# Mutating a nanobody against a PemK/MazF family toxin

A protein surface that mixes charged, polar and greasy groups poses a chemical problem: a binder must replace the hydrogen bonds of the water it displaces, match the shape beneath, and pay for holding its own loops still. Here the surface belongs to a PemK/MazF family toxin from a Bacillota type II toxin-antitoxin system, and the binder is a nanobody. Every structure and every effect on binding described here comes from computation, with nothing measured.

Target sequence: MTGKAYVSTFQYYDIRSKKMSFKSRPVLVIGQADTSDYVVLPISRVTNKANLDNYYDVPIDPTDAPKMNLKQLSYVRTHKQTVVNAASLTKEIIDFRTEYEEIYLKILSKVEEFQSDLIKNAI

Starting nanobody: QVQLVESGGGLVQAGGSLRLSCAASGIPDSLAYMGWYRQAPGKERELVAGINFERDSTYYADSVKGRFTISRDNAKNTVYLQMNSLKPEDTAVYYCAAIGVNDDYELYWGQGTQVTVSS

Numbering runs sequentially along each chain and follows no antibody scheme. Each mutant is built on and compared with the reference, the best design so far. The first reference is the starting nanobody, which the model cannot place reliably on the toxin.

## Y33Q and V101M

Binder Y33 in CDR1 becomes glutamine, and V101 in CDR3 becomes the longer methionine. Neither original residue has assignable contacts. The mutant is a poorer predicted binder and is dropped. Its placement is also uncertain, so contacts cannot explain the result.

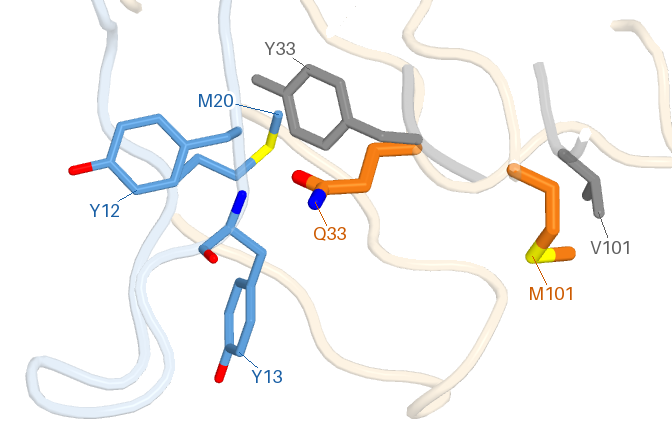
Y33Q and V101M, with the old binder laid onto the new pose, old side chains in gray, new ones in orange, and target Y12, Y13 and M20 in blue. Each close-up shows one of several predicted models, with close polar atoms joined by dashes; the text goes by what most predictions agree on, which may be fewer bonds.

## D103P

Binder D103 in CDR3, whose partners are unknown, becomes proline. Predicted binding is weaker, and the reference stands. Proline removes a charge and restricts the backbone, but without a dependable pose neither effect can be blamed.

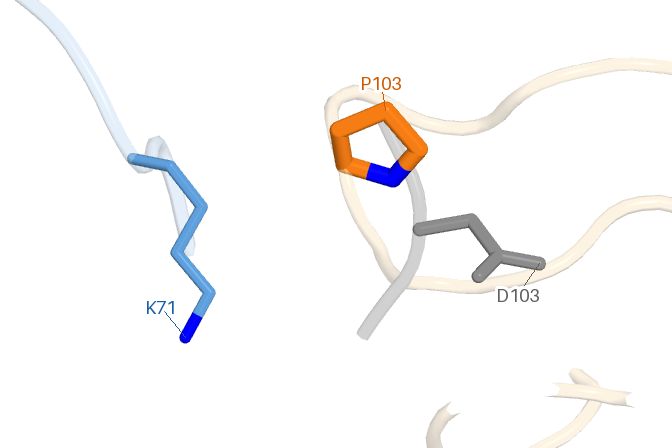
D103P and target K71, with the old binder laid onto the new pose.

## D104A

The neighboring aspartate, binder D104, also without defined contacts, is trimmed to alanine. This mutant underperforms in silico and is set aside. It still has no settled position on the toxin, which leaves the cause open.

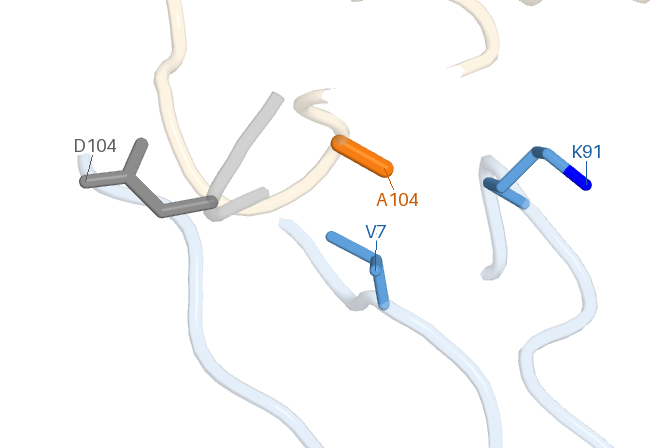
D104A and target V7 and K91, with the old binder laid onto the new pose.

## N102G

Binder N102 in CDR3, with no established partner, loses its side chain. Predicted binding is far stronger, and the mutant becomes the reference. The nanobody now takes a defined pose, with a backbone hydrogen bond between G102 and K91 on a target strand. Glycine is small and reaches unusual backbone angles, so it may let the loop fit against that strand.

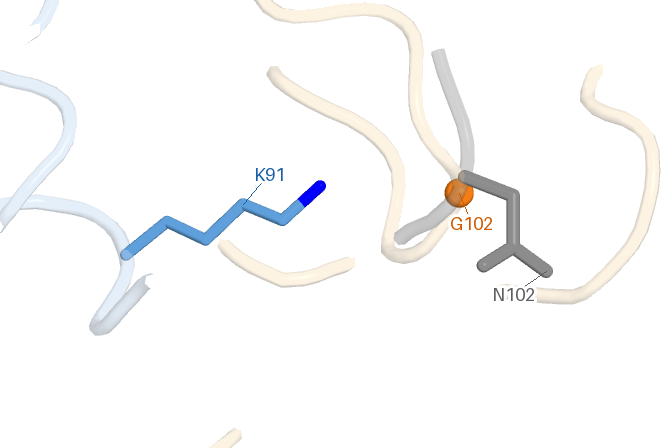
N102G with target K91.

## S57A and V101S

Binder S57 in CDR2, which has no lasting target contact, becomes alanine. V101, which makes a backbone hydrogen bond to target K91, becomes serine. The pair is predicted to be beneficial and is carried forward.

A57 stays off the target and S101 keeps the bond, while binder Y105 stops packing against target P26. These contacts do not explain the gain, and neither mutation can take sole credit.

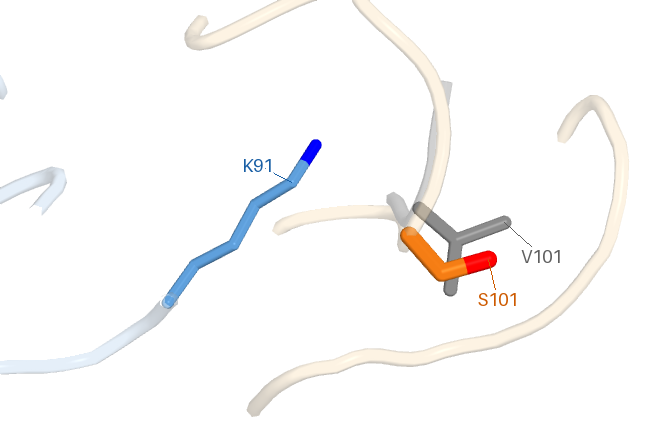
V101S with target K91.

## D103T and L107N

In CDR3, D103 becomes threonine and L107 becomes asparagine. The aspartate rests against target N69, while the leucine lies against target T9, F22 and K23 and makes a backbone hydrogen bond to S24. By the model, the mutant is far less likely to bind, and it is discarded.

No reliable pose remains. A polar amide probably suits leucine's largely nonpolar contacts badly, though D103T may contribute.

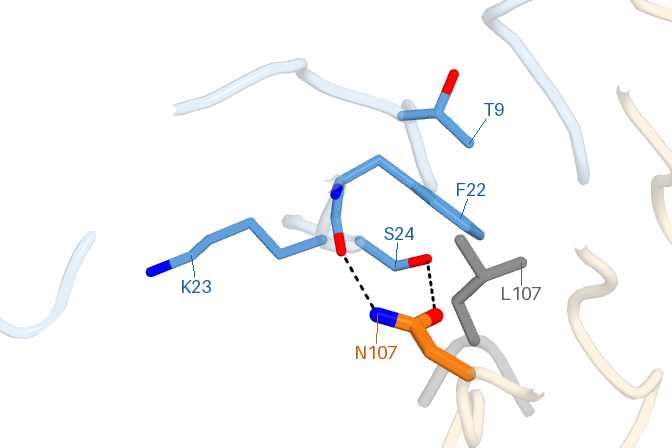
L107N with target T9, F22, K23 and S24.

## Y59L and S101E

Binder Y59 in CDR2, which covers target helix residues A86 and A87, becomes leucine. S101, bonded through its backbone to target K91, becomes glutamate. The combination is predicted to be strongly deleterious, so the reference holds.

The model can no longer dock the nanobody with confidence. Losing the ring, adding a long charged side chain to CDR3, or both could be responsible.

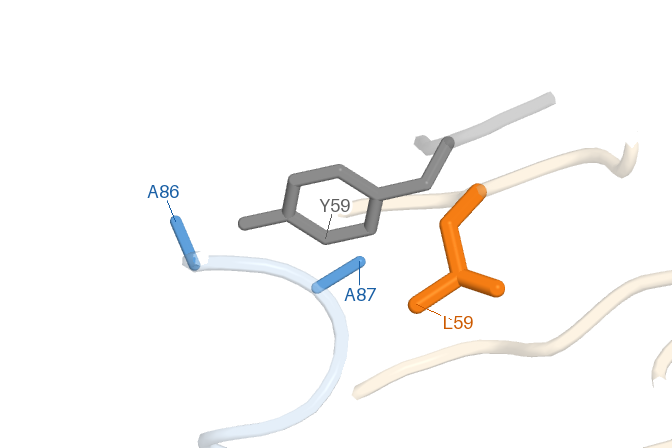
Y59L with target A86 and A87.

## M34G and N52I

Binder M34 in CDR1, which makes no consistent target contact, becomes glycine. N52 in CDR2, which hydrogen bonds to the backbone of target T90, becomes isoleucine. The mutant outperforms the reference in silico and replaces it.

I52 gives up the hydrogen bond and packs against target A87 and T90, whose methyl groups plausibly suit a hydrocarbon neighbor. The gain comes despite apparent costs: binder I99 loses its packing with target K91, S101 loses its backbone bond to that lysine, and binder E54 now sits near the like-charged target E92. The shares of M34G and N52I cannot be separated.

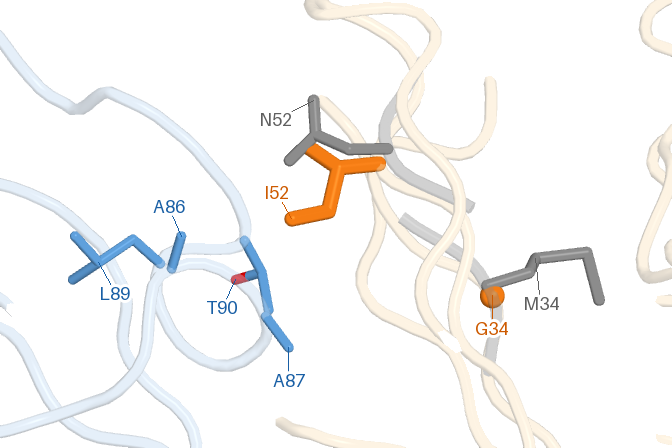
N52I and M34G with target A86, A87, L89 and T90.

## Y59L

Binder Y59, still lying across target A86 and A87, now becomes leucine with no accompanying mutation. The result is a poorer predicted binder, and tyrosine stays. L59 reaches only A87, and binder E54 loses both its packing with target K91 and its hydrogen bond to the E92 backbone. A broad ring probably covers these alanines better and may steady the rest of CDR2.

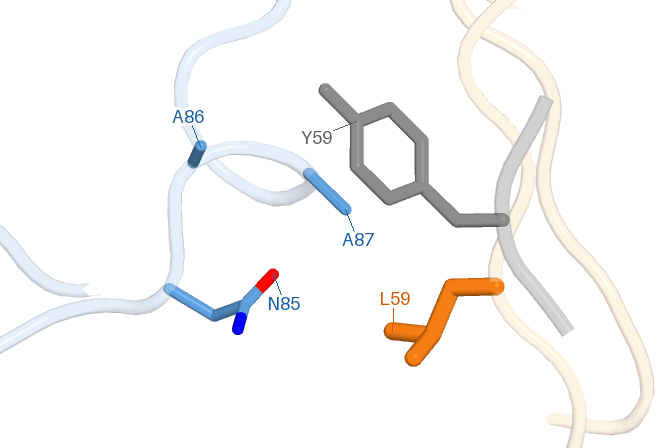
Y59L with target N85, A86 and A87.

## Y33R and G102A

Binder Y33, which leans on target T90, becomes arginine. G102, with its backbone bond to target K91, becomes alanine. Predicted binding is much weaker, and neither mutation is kept.

The pose becomes uncertain, as it is whenever asparagine occupies position 102. That fits a need for glycine there, but exchanging an aromatic ring for a positive charge at 33 could also do the damage.

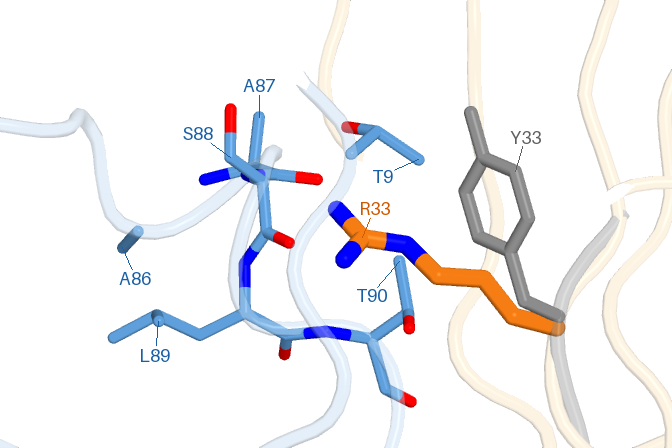
Y33R laid onto the earlier design's pose, with target T9 and A86 through T90.

## I52W and S101G

Binder I52, packed against target A87 and T90, grows to tryptophan. S101, which only grazes target K91, becomes glycine. The mutant underperforms in silico, leaving the reference unchanged.

W52 keeps both packing partners and hydrogen bonds to the backbone of target L89 and T90, and binder R45 gains a hydrogen bond to target S21. Binder E54, however, loses its K91 packing and E92 backbone bond, along with its closeness to the E92 charge. The bulky ring may shift CDR2 at a cost that the new bonds do not repay, although this pair does not isolate it.

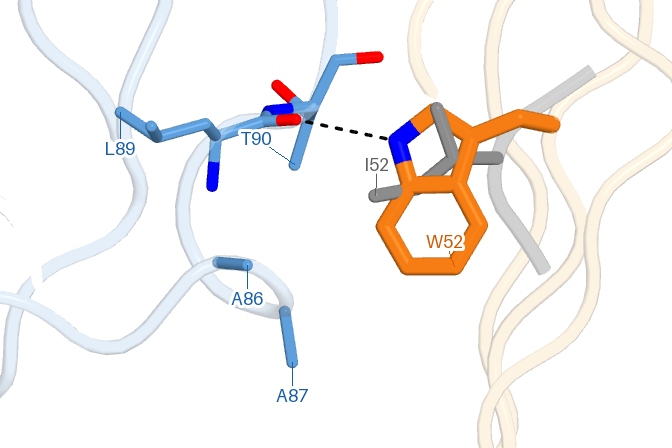
I52W with target A86, A87, L89 and T90.

## Y59F

Binder Y59, in contact with target A86 and A87, loses its hydroxyl. The mutation is predicted to be neutral and is not adopted. F59 covers both alanines. Taken with the leucine result, this suggests that the ring matters and the hydroxyl is dispensable.

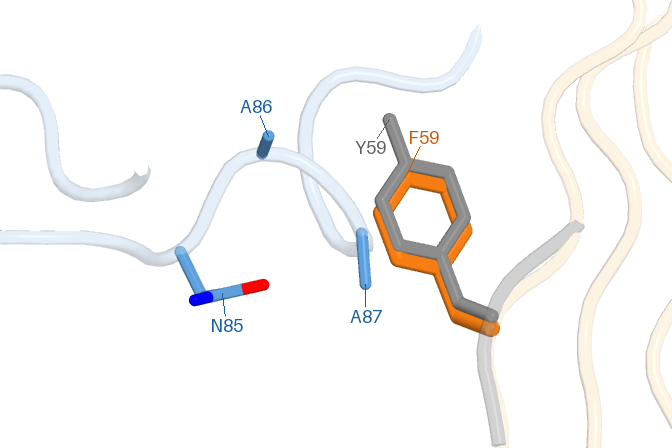
Y59F with target N85, A86 and A87.

## G34A

Binder G34, which has no persistent contact with the toxin, gains a methyl group. Predicted binding is about the same, and the reference keeps glycine. A34 also stays clear of the target, which probably accounts for the tolerance.

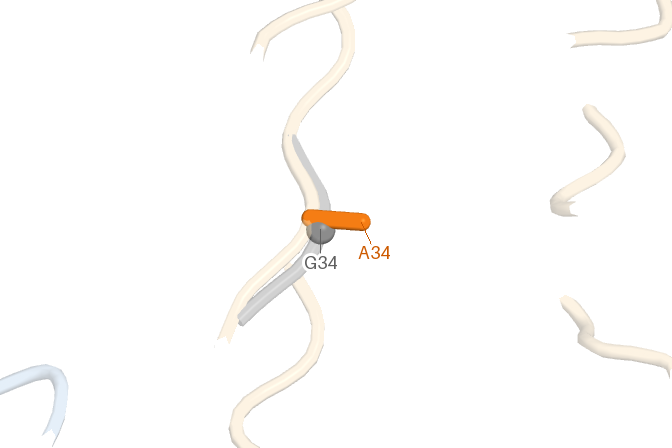
G34A, with no target residue close enough to be drawn.

## R55V

Binder R55 in CDR2 becomes valine. The arginine touches target M1 and hydrogen bonds to the backbone of target A86 and L89. The mutant is a far poorer predicted binder and is rejected.

V55 has no stable hold on the target. Binder I52 also loses target A87, and E54 loses its K91 packing and E92 backbone bond. Arginine likely anchors the loop by donating hydrogen bonds to backbone carbonyls, which valine's short hydrocarbon side chain cannot do.

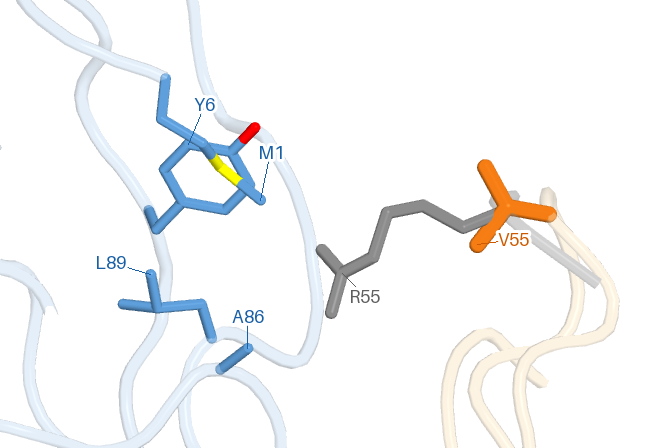
R55V with target M1, Y6, A86 and L89.

## S101G

Binder S101, in marginal contact with target K91, becomes glycine on its own. The change is predicted to be neutral, and serine is retained. G101 likewise only brushes K91. This points to tryptophan as the likely liability in the earlier I52W and S101G pair.

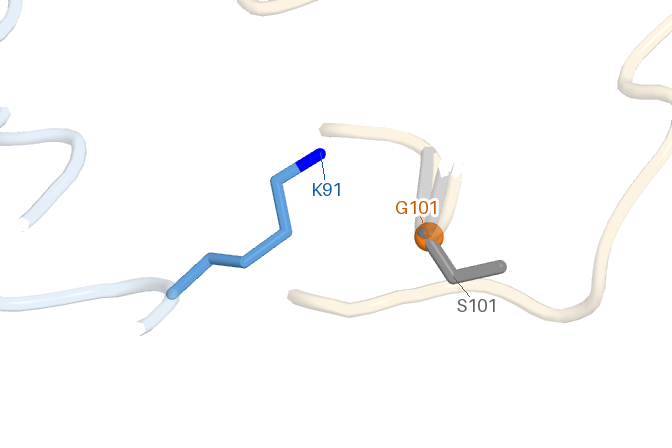
S101G with target K91.

## The final design

The best design carries M34G, N52I, S57A, V101S and N102G. It is a far better predicted binder than the start and has a confidently modelled interface.

Final nanobody: QVQLVESGGGLVQAGGSLRLSCAASGIPDSLAYGGWYRQAPGKERELVAGIIFERDATYYADSVKGRFTISRDNAKNTVYLQMNSLKPEDTAVYYCAAIGSGDDYELYWGQGTQVTVSS

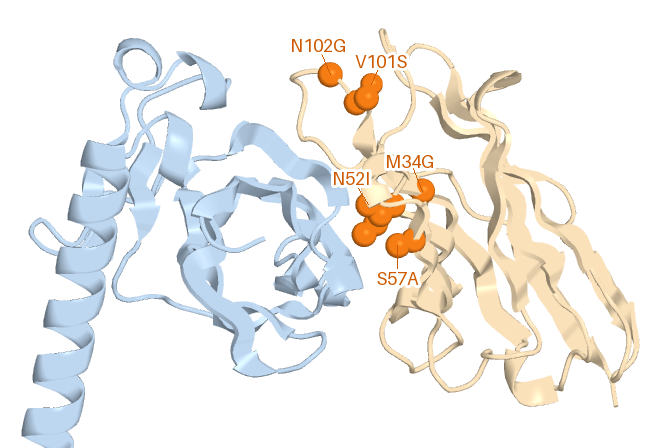
The final complex, with the target in pale blue, the binder in pale orange, and side chains that differ from the start as orange spheres.

## What this target wants from a binder

The predictions favor a CDR3 that meets target K91 through backbone hydrogen bonds from G100, G102 and D104, with glycine at 102 the only mutation beneficial in isolation. Large side chains follow. Binder Y105 packs against target V7, P26, K91 and I93 and hydrogen bonds to S24, M68 and N69. Binder L107 joins framework Y37 and W109 around target F22. The roles of Y105 and the framework residues rest on modelled contacts alone.

In CDR2, the predictions favor arginine at 55 to reach the target backbone and an aromatic ring at 59 over target A86 and A87. A medium-sized hydrophobic residue probably suits 52. Serine and glycine serve about equally at 101, as do glycine and alanine at 34.

The clearest things to avoid are valine at 55, leucine at 59 and great bulk at 52. A polar residue at 107, a charge at 33 or 101, and alanine at 102 are also suspect, though each appears only in a double mutant.